The target is magnesium-dependent phosphatase-1 from Chitinophaga.

Target sequence: MEQVILLDIDGVMITAVSWRPVSLQGDEFYAFSPVAQQWLDWLMTQCNAHIILTSNHRSRYSNEAWLQLFRGRCPHVKSVQVMDDYLPPKKGMTRLQELNEWVRLHGDRHRYVIIDDDSSLLSLTEKARPRWVRTMPIMGLDQVAAEKALAVLQAH

Starting nanobody binder, numbered sequentially along the chain: QVQLQESGGGLVQPGGSLRLSCAASGLTFSVAPASWYRQAPGKERELVATTLALTGSTQYADSVKGRFTISRDNAKNTVSLQMNSLKPEDTAVYYCNLPSMESGILNNYWGQGTQVTVSS

Backbone model:
């Protein structure tokens, strides 16, 4: 069964501090939090999961460009695809709606984890809720979140 | 300052058992996940087992599940790998790994490796 990480960027890979500017890297995208970058890369050494990008930024680049961007920061990332490849054409969906729909359409065929800071995800379906690793936006993806994500991916 | 030292490797017949140990100095296993990797001649290094620090959960490569057991002894500051029902395919150098976050930098520490040879 394929392993999948449904990954947000804001509040996960980029910490959300209201007054602190976010630096750009050489690929012209925002720098990831060093903590989040390194723990995502560690997580990728522990599993063969594919990343499905749920971020509001996902429309900025093609799947191949996203993969290059991620591998430049996290060398053990194996694949990146945007959420739009897995959902019906545009409906103006909220993050919660997108994730519930993905789980409805694809969840039974994957071992998956959702890494996201969005508090609306408290309303995920009972099937999906145990698969959510909630980050604190000021901390992002840290050791706690990475260990929880691995445990979720390895559980049935 | 941080050192990981593997021990317990050797030559064993198929079906036999070995117990590997990894001792840490300058760092504690209690606060970081720990892993065993192996590398056979001509192959890439592969993950064998991981024990998580925060939950105590264990993870195994499919090829060793049911035969190998990773365990942590925080009092002795060691991580062990009990290897049962050994097969020739398990022949490799086994490495202990510990990622440790220090001042915002995640450092990957590796031991020198211990050879396991499964041969009749």
């Amino acid at each position: 069964m394929e392993q999948v990480i449904l990954l947000d960027i804001d509040g996960v890979m980029i910490t959300a501090v209201s007054w602190r500017p976010v630096s750009l890297q050489g690929d012209e995208f925002y720098a990831f939090s060093p903590v989040a970058q390194q723990w995502l890369d560690w997580l990728m050494t522990q599993c063969n999961a594919h990343i499905i990008l749920t971020s509001n930024h996902r429309s900025r680049y093609s799947n191949e460009a996203w993969l290059q961007l991620f591998r430049g920061r996290c060398p053990h990332v194996k694949s990146v695809q945007v959420m739009d490849d897995y959902l019906p054409p545009k409906k103006g969906m909220t993050r919660l709606q997108e994730l519930n729909e993905w789980v409805r359409l694809h969840g039974d065929r994957h071992r998956y984890v959702i890494i996201d800071d969005d508090s609306s995800l408290l309303s995920l379906t009972e099937k999906a809720r145990p698969r959510w690793v909630r980050t604190m936006p000021i901390m992002g993806l840290d050791q706690v979140a990475a260990e929880k994500a691995l445990a979720v991916l390895q559980a049935h | 300052q941080v050192q990981l030292q593997e021990s317990g490797g050797g030559l064993v017949q198929p079906g036999g058992s070995l117990r590997l140990s990894c001792a840490a100095s300058g760092l504690t296993f209690s606060v970081a996940p720990a892993s065993w990797y192996r590398q056979a001649p001509g192959k890439e290094r592969e993950l064998v087992a991981t024990t998580l620090a925060l939950t105590g959960s264990t993870q195994y490569a499919d090829s060793v599940k049911g035969r190998f057991t990773i365990s942590r002894d925080n009092a002795k500051n060691t991580v062990s790998l009990q290897m049962n029902s050994l097969k020739p395919e398990d022949t490799a150098v086994y490495y202990c790994n510990l990622p440790s976050m220090e001042s915002g930098i995640l450092n990957n520490y590796w031991g020198q490796g211990t050879q396991v040879t499964v041969s009749s």

All structures and effects on binding are computed predictions, untested by experiment.

Problem: Would the binder be predicted to hold the target more firmly with p.Ile105Met?

Solution: No, less firmly. Either residue at this CDR3 position only grazes target Gln38, but neighboring binder Gly104 loses its backbone hydrogen bond to Gln38, suggesting a shifted loop. Only improvements are carried forward, so the starting design remains the parent sequence, the best so far.

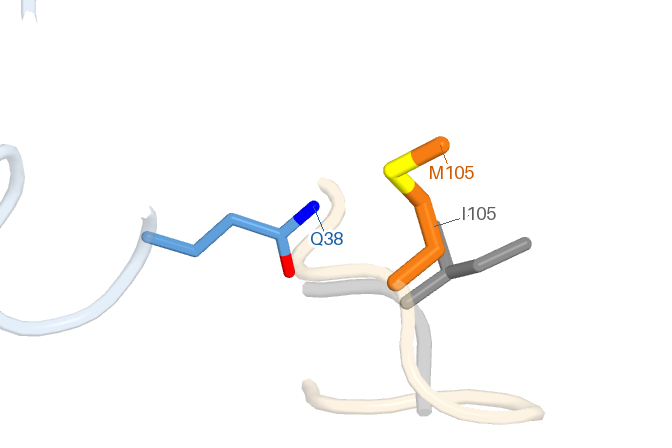
p.Ile105Met beside target Gln38, with the old side chain gray, the new one orange and the target blue. In every panel, a dashed line is a polar contact in that particular model; the text follows the consensus of the predictions, so the two can differ.

Problem: What would you expect p.Thr50Ala to do to binding strength, if anything?

Solution: Weaken it greatly, the model predicts. Thr50 in CDR2 packs against and hydrogen-bonds to target Gln46. Alanine is smaller and lacks the hydroxyl, which may explain why no reliable binding arrangement emerges.

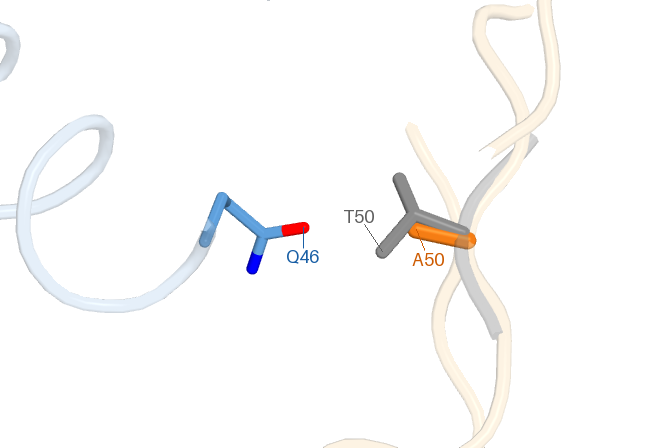
p.Thr50Ala overlaid on the parent pose, with target Gln46.

Problem: Does p.Pro99Phe + p.Met101Gln improve predicted affinity?

Solution: No, it holds about steady. In CDR3, Pro99 touches target Trp42, while phenylalanine also reaches Gln38 and Trp39. Glutamine, however, gives up methionine's packing against target Val35 and Trp39. Binder Pro33 also loses target Glu147, and binder Gly104 its hydrogen bond. Gains and losses may cancel, and neither substitution is kept.

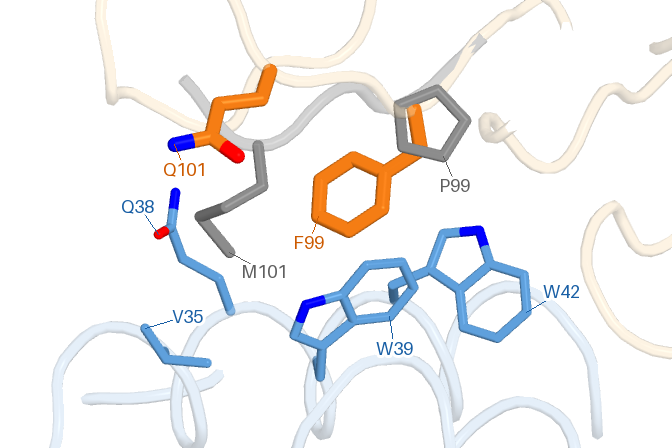
p.Pro99Phe + p.Met101Gln with target Val35, Gln38, Trp39 and Trp42.

Problem: p.Leu52Arg + p.Ser57Asn: keep or toss?

Solution: Toss; predicted binding worsens sharply. In CDR2, Leu52 rests against target Trp42 and Glu147, while Ser57 only brushes target Ala151. The variant cannot be placed reliably. A long, charged arginine may fit leucine's site poorly, though neither substitution is tested alone.

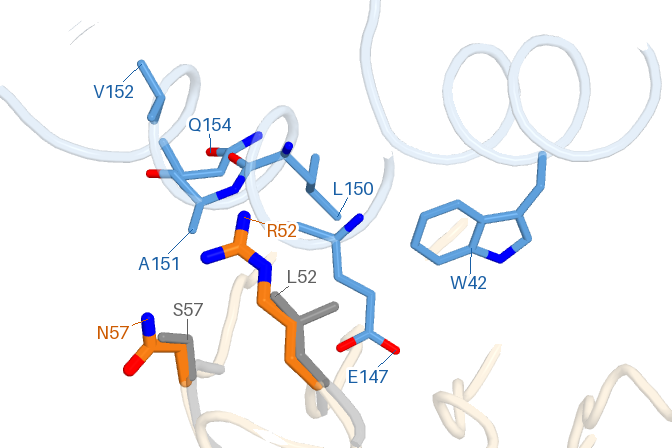
p.Leu52Arg + p.Ser57Asn overlaid on the parent pose, near target Trp42, Glu147 and Ala151.

Problem: Is predicted binding diminished in the p.Ala32Phe + p.Leu52Gln variant?

Solution: Yes, severely, and its placement is uncertain. Ala32 in CDR1 scarcely meets target Gln143 and Glu147. Added bulk there, a polar replacement for the binder's hydrophobic Leu52, or both could be responsible.

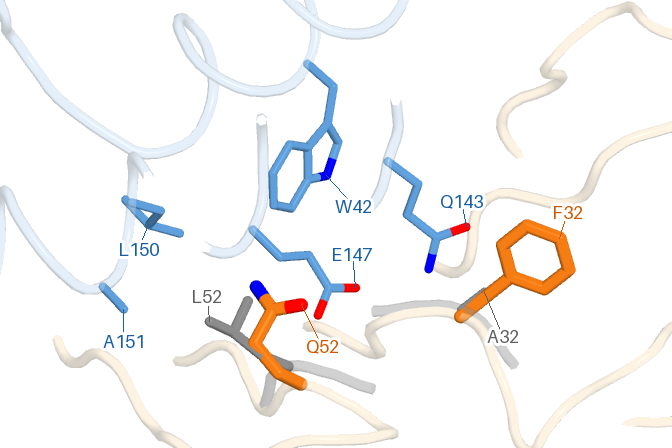
p.Ala32Phe + p.Leu52Gln overlaid on the parent pose, near target Trp42, Gln143 and Glu147.

Problem: Would p.Pro33Trp give the binder a firmer modeled hold?

Solution: No, a far weaker one, with no dependable pose. Pro33 in CDR1 nestles against target Trp39, Trp42 and Glu147. Tryptophan probably overfills the space occupied by that compact ring.

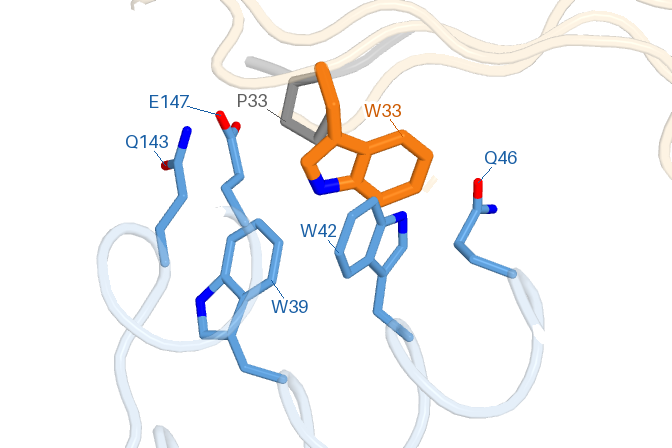
p.Pro33Trp overlaid on the parent pose, near target Trp39, Trp42 and Glu147.

Problem: What effect on binding would you expect from p.Pro33Glu + p.Leu54Phe?

Solution: A large predicted weakening. Leu54 in CDR2 lies against target Gln143, Val144 and Glu147, and its backbone hydrogen-bonds to Glu147. Phenylalanine might crowd this patch, or the new glutamate might repel target Glu147; the uncertain complex cannot distinguish these possibilities.

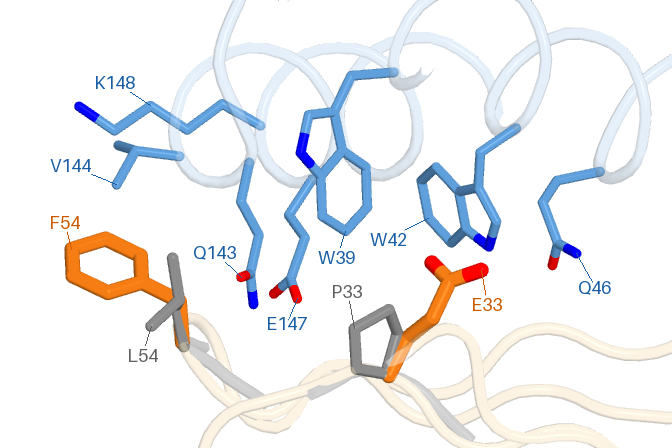
p.Pro33Glu + p.Leu54Phe overlaid on the parent pose, near target Trp39, Trp42, Val144 and Glu147.

Problem: Can you tell whether p.Thr55Arg improves computed affinity?

Solution: It drops steeply. Thr55 in CDR2 only skims target Glu147. Arginine could in principle pair with that acid, yet no convincing complex forms. So slight an original contact does not explain the loss.

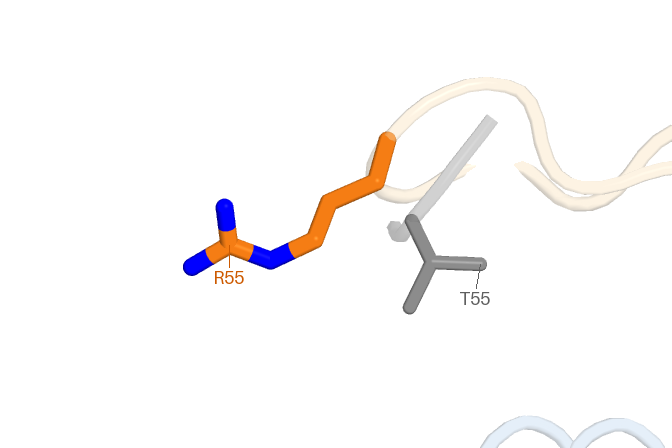
p.Thr55Arg overlaid on the parent pose, with no target residue close enough to draw.

Problem: p.Met101Phe: keep or toss, as far as binding goes?

Solution: Toss; modeled binding worsens. This CDR3 position retains target Val35 but exchanges Trp39 for Gln38. Binder Leu106 also loses target Trp39, binder Pro33 loses target Glu147, and binder Gly104 loses its hydrogen bond. A rigid ring seems to fit less well than flexible methionine.

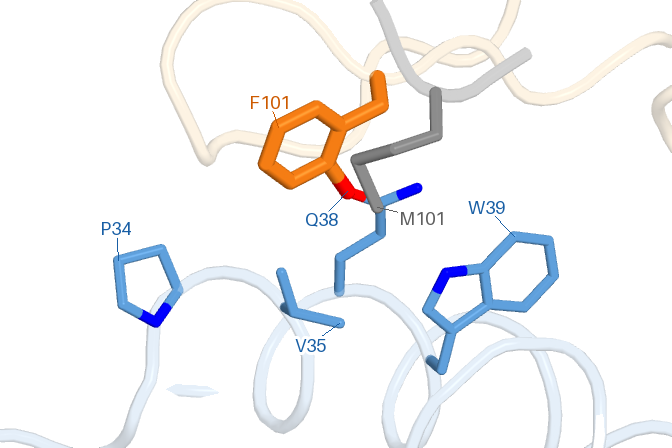
p.Met101Phe with target Pro34, Val35, Gln38 and Trp39.

Problem: Is modeled binding diminished by p.Thr50Phe?

Solution: Yes, greatly, leaving no trustworthy pose. Phenylalanine, like alanine, cannot reproduce threonine's side-chain hydrogen bond to target Gln46. Losses with both smaller and larger residues suggest that the hydroxyl matters.

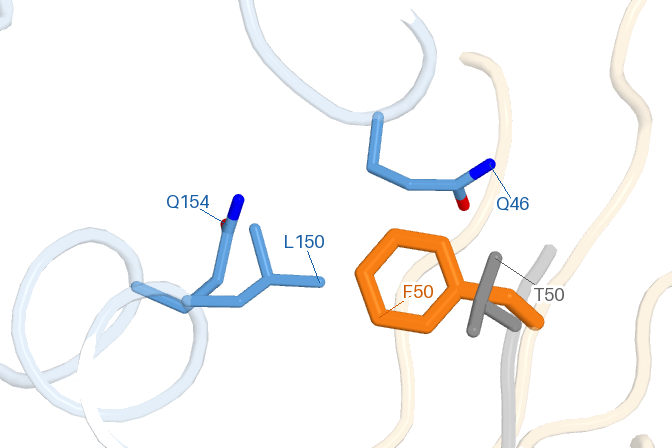
p.Thr50Phe with target Gln46, Leu150 and Gln154.

Problem: With p.Pro33Leu, would the binder be expected to grip more firmly?

Solution: No, much less firmly. Leucine is hydrophobic, yet the variant finds no settled position. Proline's shape or backbone rigidity therefore appears important beside target Trp39 and Trp42.

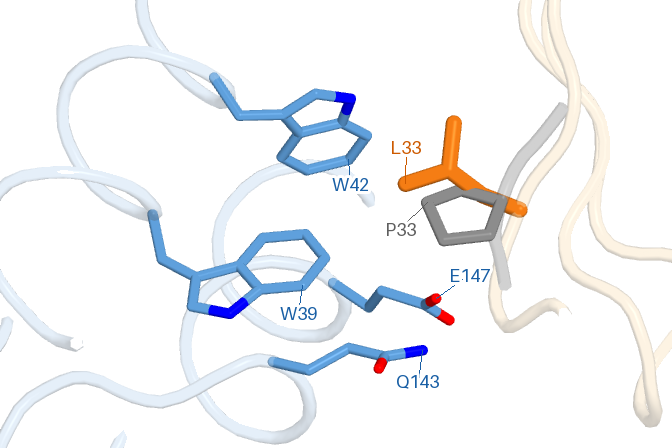
p.Pro33Leu overlaid on the parent pose, near target Trp39 and Trp42.

Problem: What is p.Leu52Tyr likely to do to binding?

Solution: It is predicted to weaken it drastically. New contacts cannot be assigned reliably, but tyrosine's ring may be too large for leucine's place against target Trp42 and Glu147.

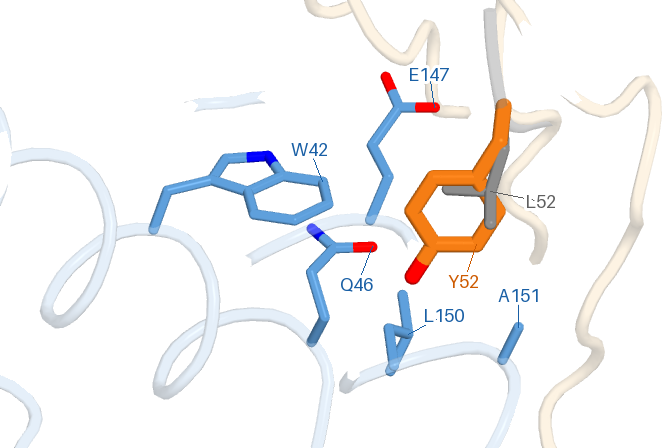
p.Leu52Tyr overlaid on the parent pose, near target Trp42, Glu147 and Leu150.

Problem: Does p.Leu52Phe raise predicted affinity?

Solution: No, it falls sharply, and the pose is doubtful. Phenylalanine lacks tyrosine's hydroxyl yet also fares badly, suggesting that aromatic bulk itself is unwelcome beside target Trp42.

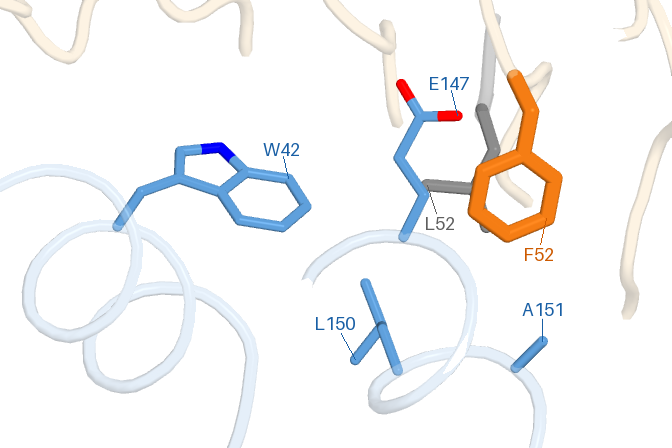
p.Leu52Phe with target Trp42, Glu147, Leu150 and Ala151.

Problem: p.Leu54Lys + p.Ser57Asn: keep or toss?

Solution: Toss; computed binding is far worse, with no clear placement. Lysine puts a charge where leucine covers target Val144, which may be costly despite nearby target Glu147. However, p.Ser57Asn appears only in pairs that fare badly and could contribute.

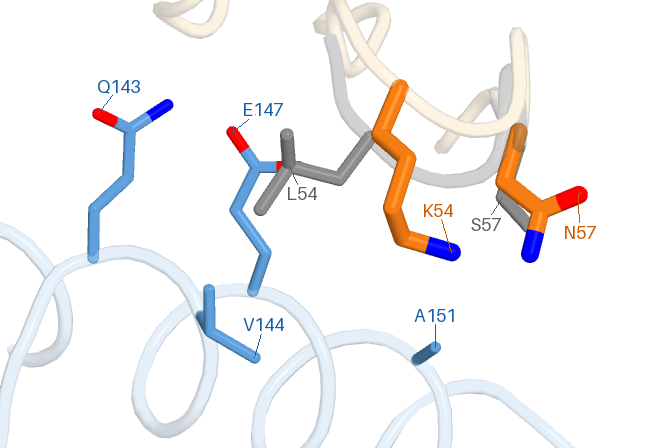
p.Leu54Lys + p.Ser57Asn overlaid on the parent pose, near target Val144, Glu147 and Ala151.

Problem: Is predicted binding diminished in the p.Leu106Met variant?

Solution: No, it is enhanced. This CDR3 position keeps its backbone hydrogen bond to target Gln38 and its packing against Gln38 and Trp39, and now also reaches Trp42. Methionine's longer, unbranched chain plausibly follows the aromatic surface better. This variant becomes the parent sequence.

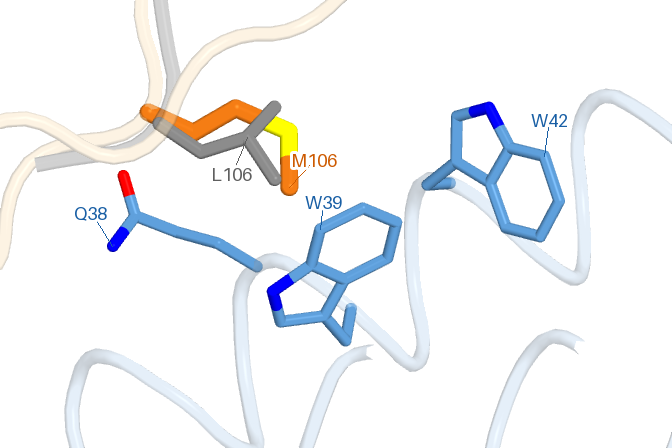
p.Leu106Met with target Gln38, Trp39 and Trp42.

Problem: Would adding p.Ile105Trp to the new parent sequence tighten its predicted hold?

Solution: No, it loosens it. Tryptophan, like isoleucine, hardly touches target Gln38, so the extra bulk buys no packing. The contacts leave the decline unexplained.

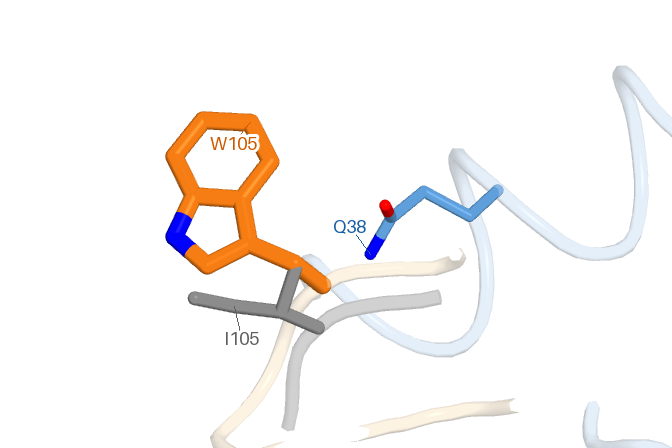
p.Ile105Trp with target Gln38.

Problem: What change in binding, if any, would you expect from p.Ile105Val?

Solution: Essentially none is predicted, and the parent sequence stays. The glancing contact with target Gln38 persists. Valine shares isoleucine's branching near the backbone, which methionine and tryptophan lack, so that shape may support the loop.

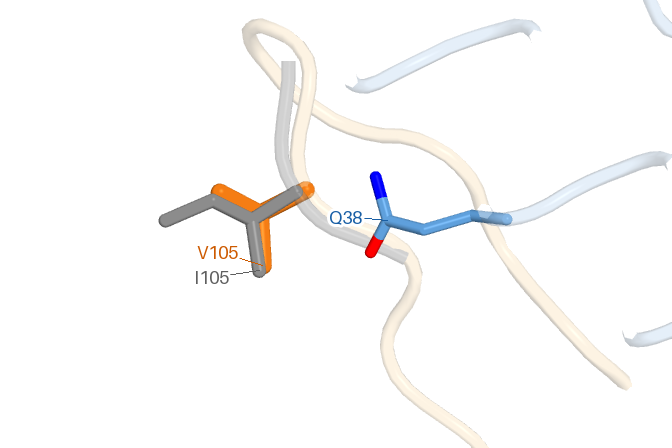
p.Ile105Val with target Gln38.

Problem: Does p.Leu54Ile + p.Thr55Val improve modeled affinity?

Solution: Yes, it improves, and both substitutions are kept. In the current parent sequence, Leu54 contacts target Val144 and Glu147; isoleucine adds Gln143 and preserves the backbone hydrogen bond to Glu147. Binder Thr55 has no consistent contact, whereas valine packs against target Glu147 and Lys148 and adds a backbone hydrogen bond to Glu147. Together, these nonpolar residues may seat CDR2 more snugly, though neither can be credited alone.

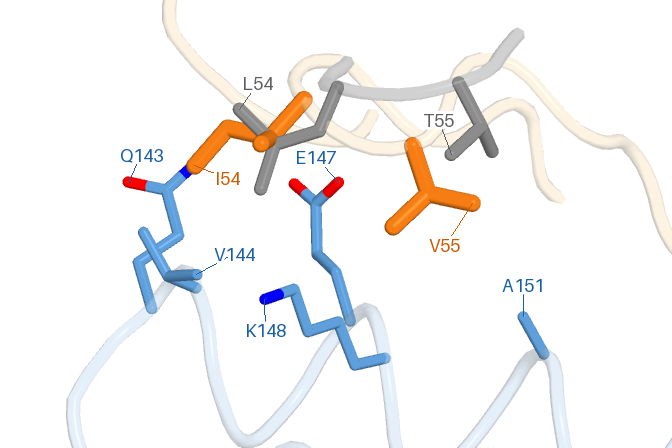
p.Leu54Ile + p.Thr55Val with target Gln143, Val144, Glu147 and Lys148.

The best design overall carries p.Leu54Ile + p.Thr55Val + p.Leu106Met. It is predicted to bind far better than the starting nanobody, with a confidently modeled interface.

Final sequence: QVQLQESGGGLVQPGGSLRLSCAASGLTFSVAPASWYRQAPGKERELVATTLAIVGSTQYADSVKGRFTISRDNAKNTVSLQMNSLKPEDTAVYYCNLPSMESGIMNNYWGQGTQVTVSS

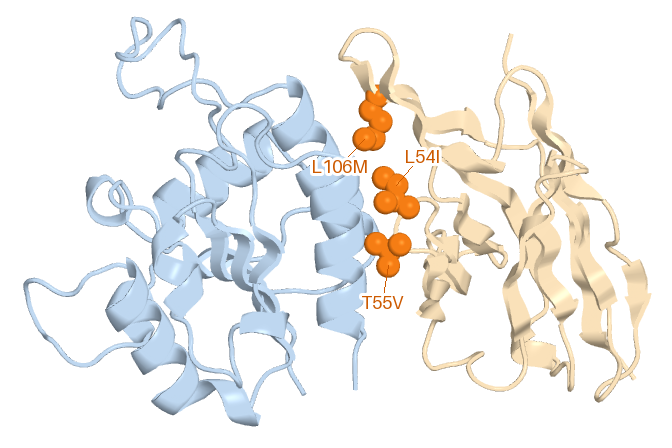
The final complex, with the target pale blue, the binder pale orange and the substituted side chains as orange spheres.

The predictions favor a binder that covers the target's helical Trp39 and Trp42 with compact or flexible nonpolar side chains: Pro33, Leu52, Pro99, Met101 and Met106. Beside target Val144, Glu147 and Lys148, they favor the branched aliphatic pair Ile54 and Val55.

Hydrogen bonds complete the modeled interface. Binder Thr50 and Gln59 engage target Gln46, while the binder's backbone meets target Gln143 from position 31, Glu147 from positions 53 to 55, and Gln38 from positions 104 and 106.

On the binder, the predictions favor keeping isoleucine or valine at 105. They argue against replacing Pro33 or Thr50, placing aromatic rings at 52 or 101, or putting arginine at 55. Polar or charged residues at 52 and 54 also look unfavorable, although that evidence comes only from paired substitutions.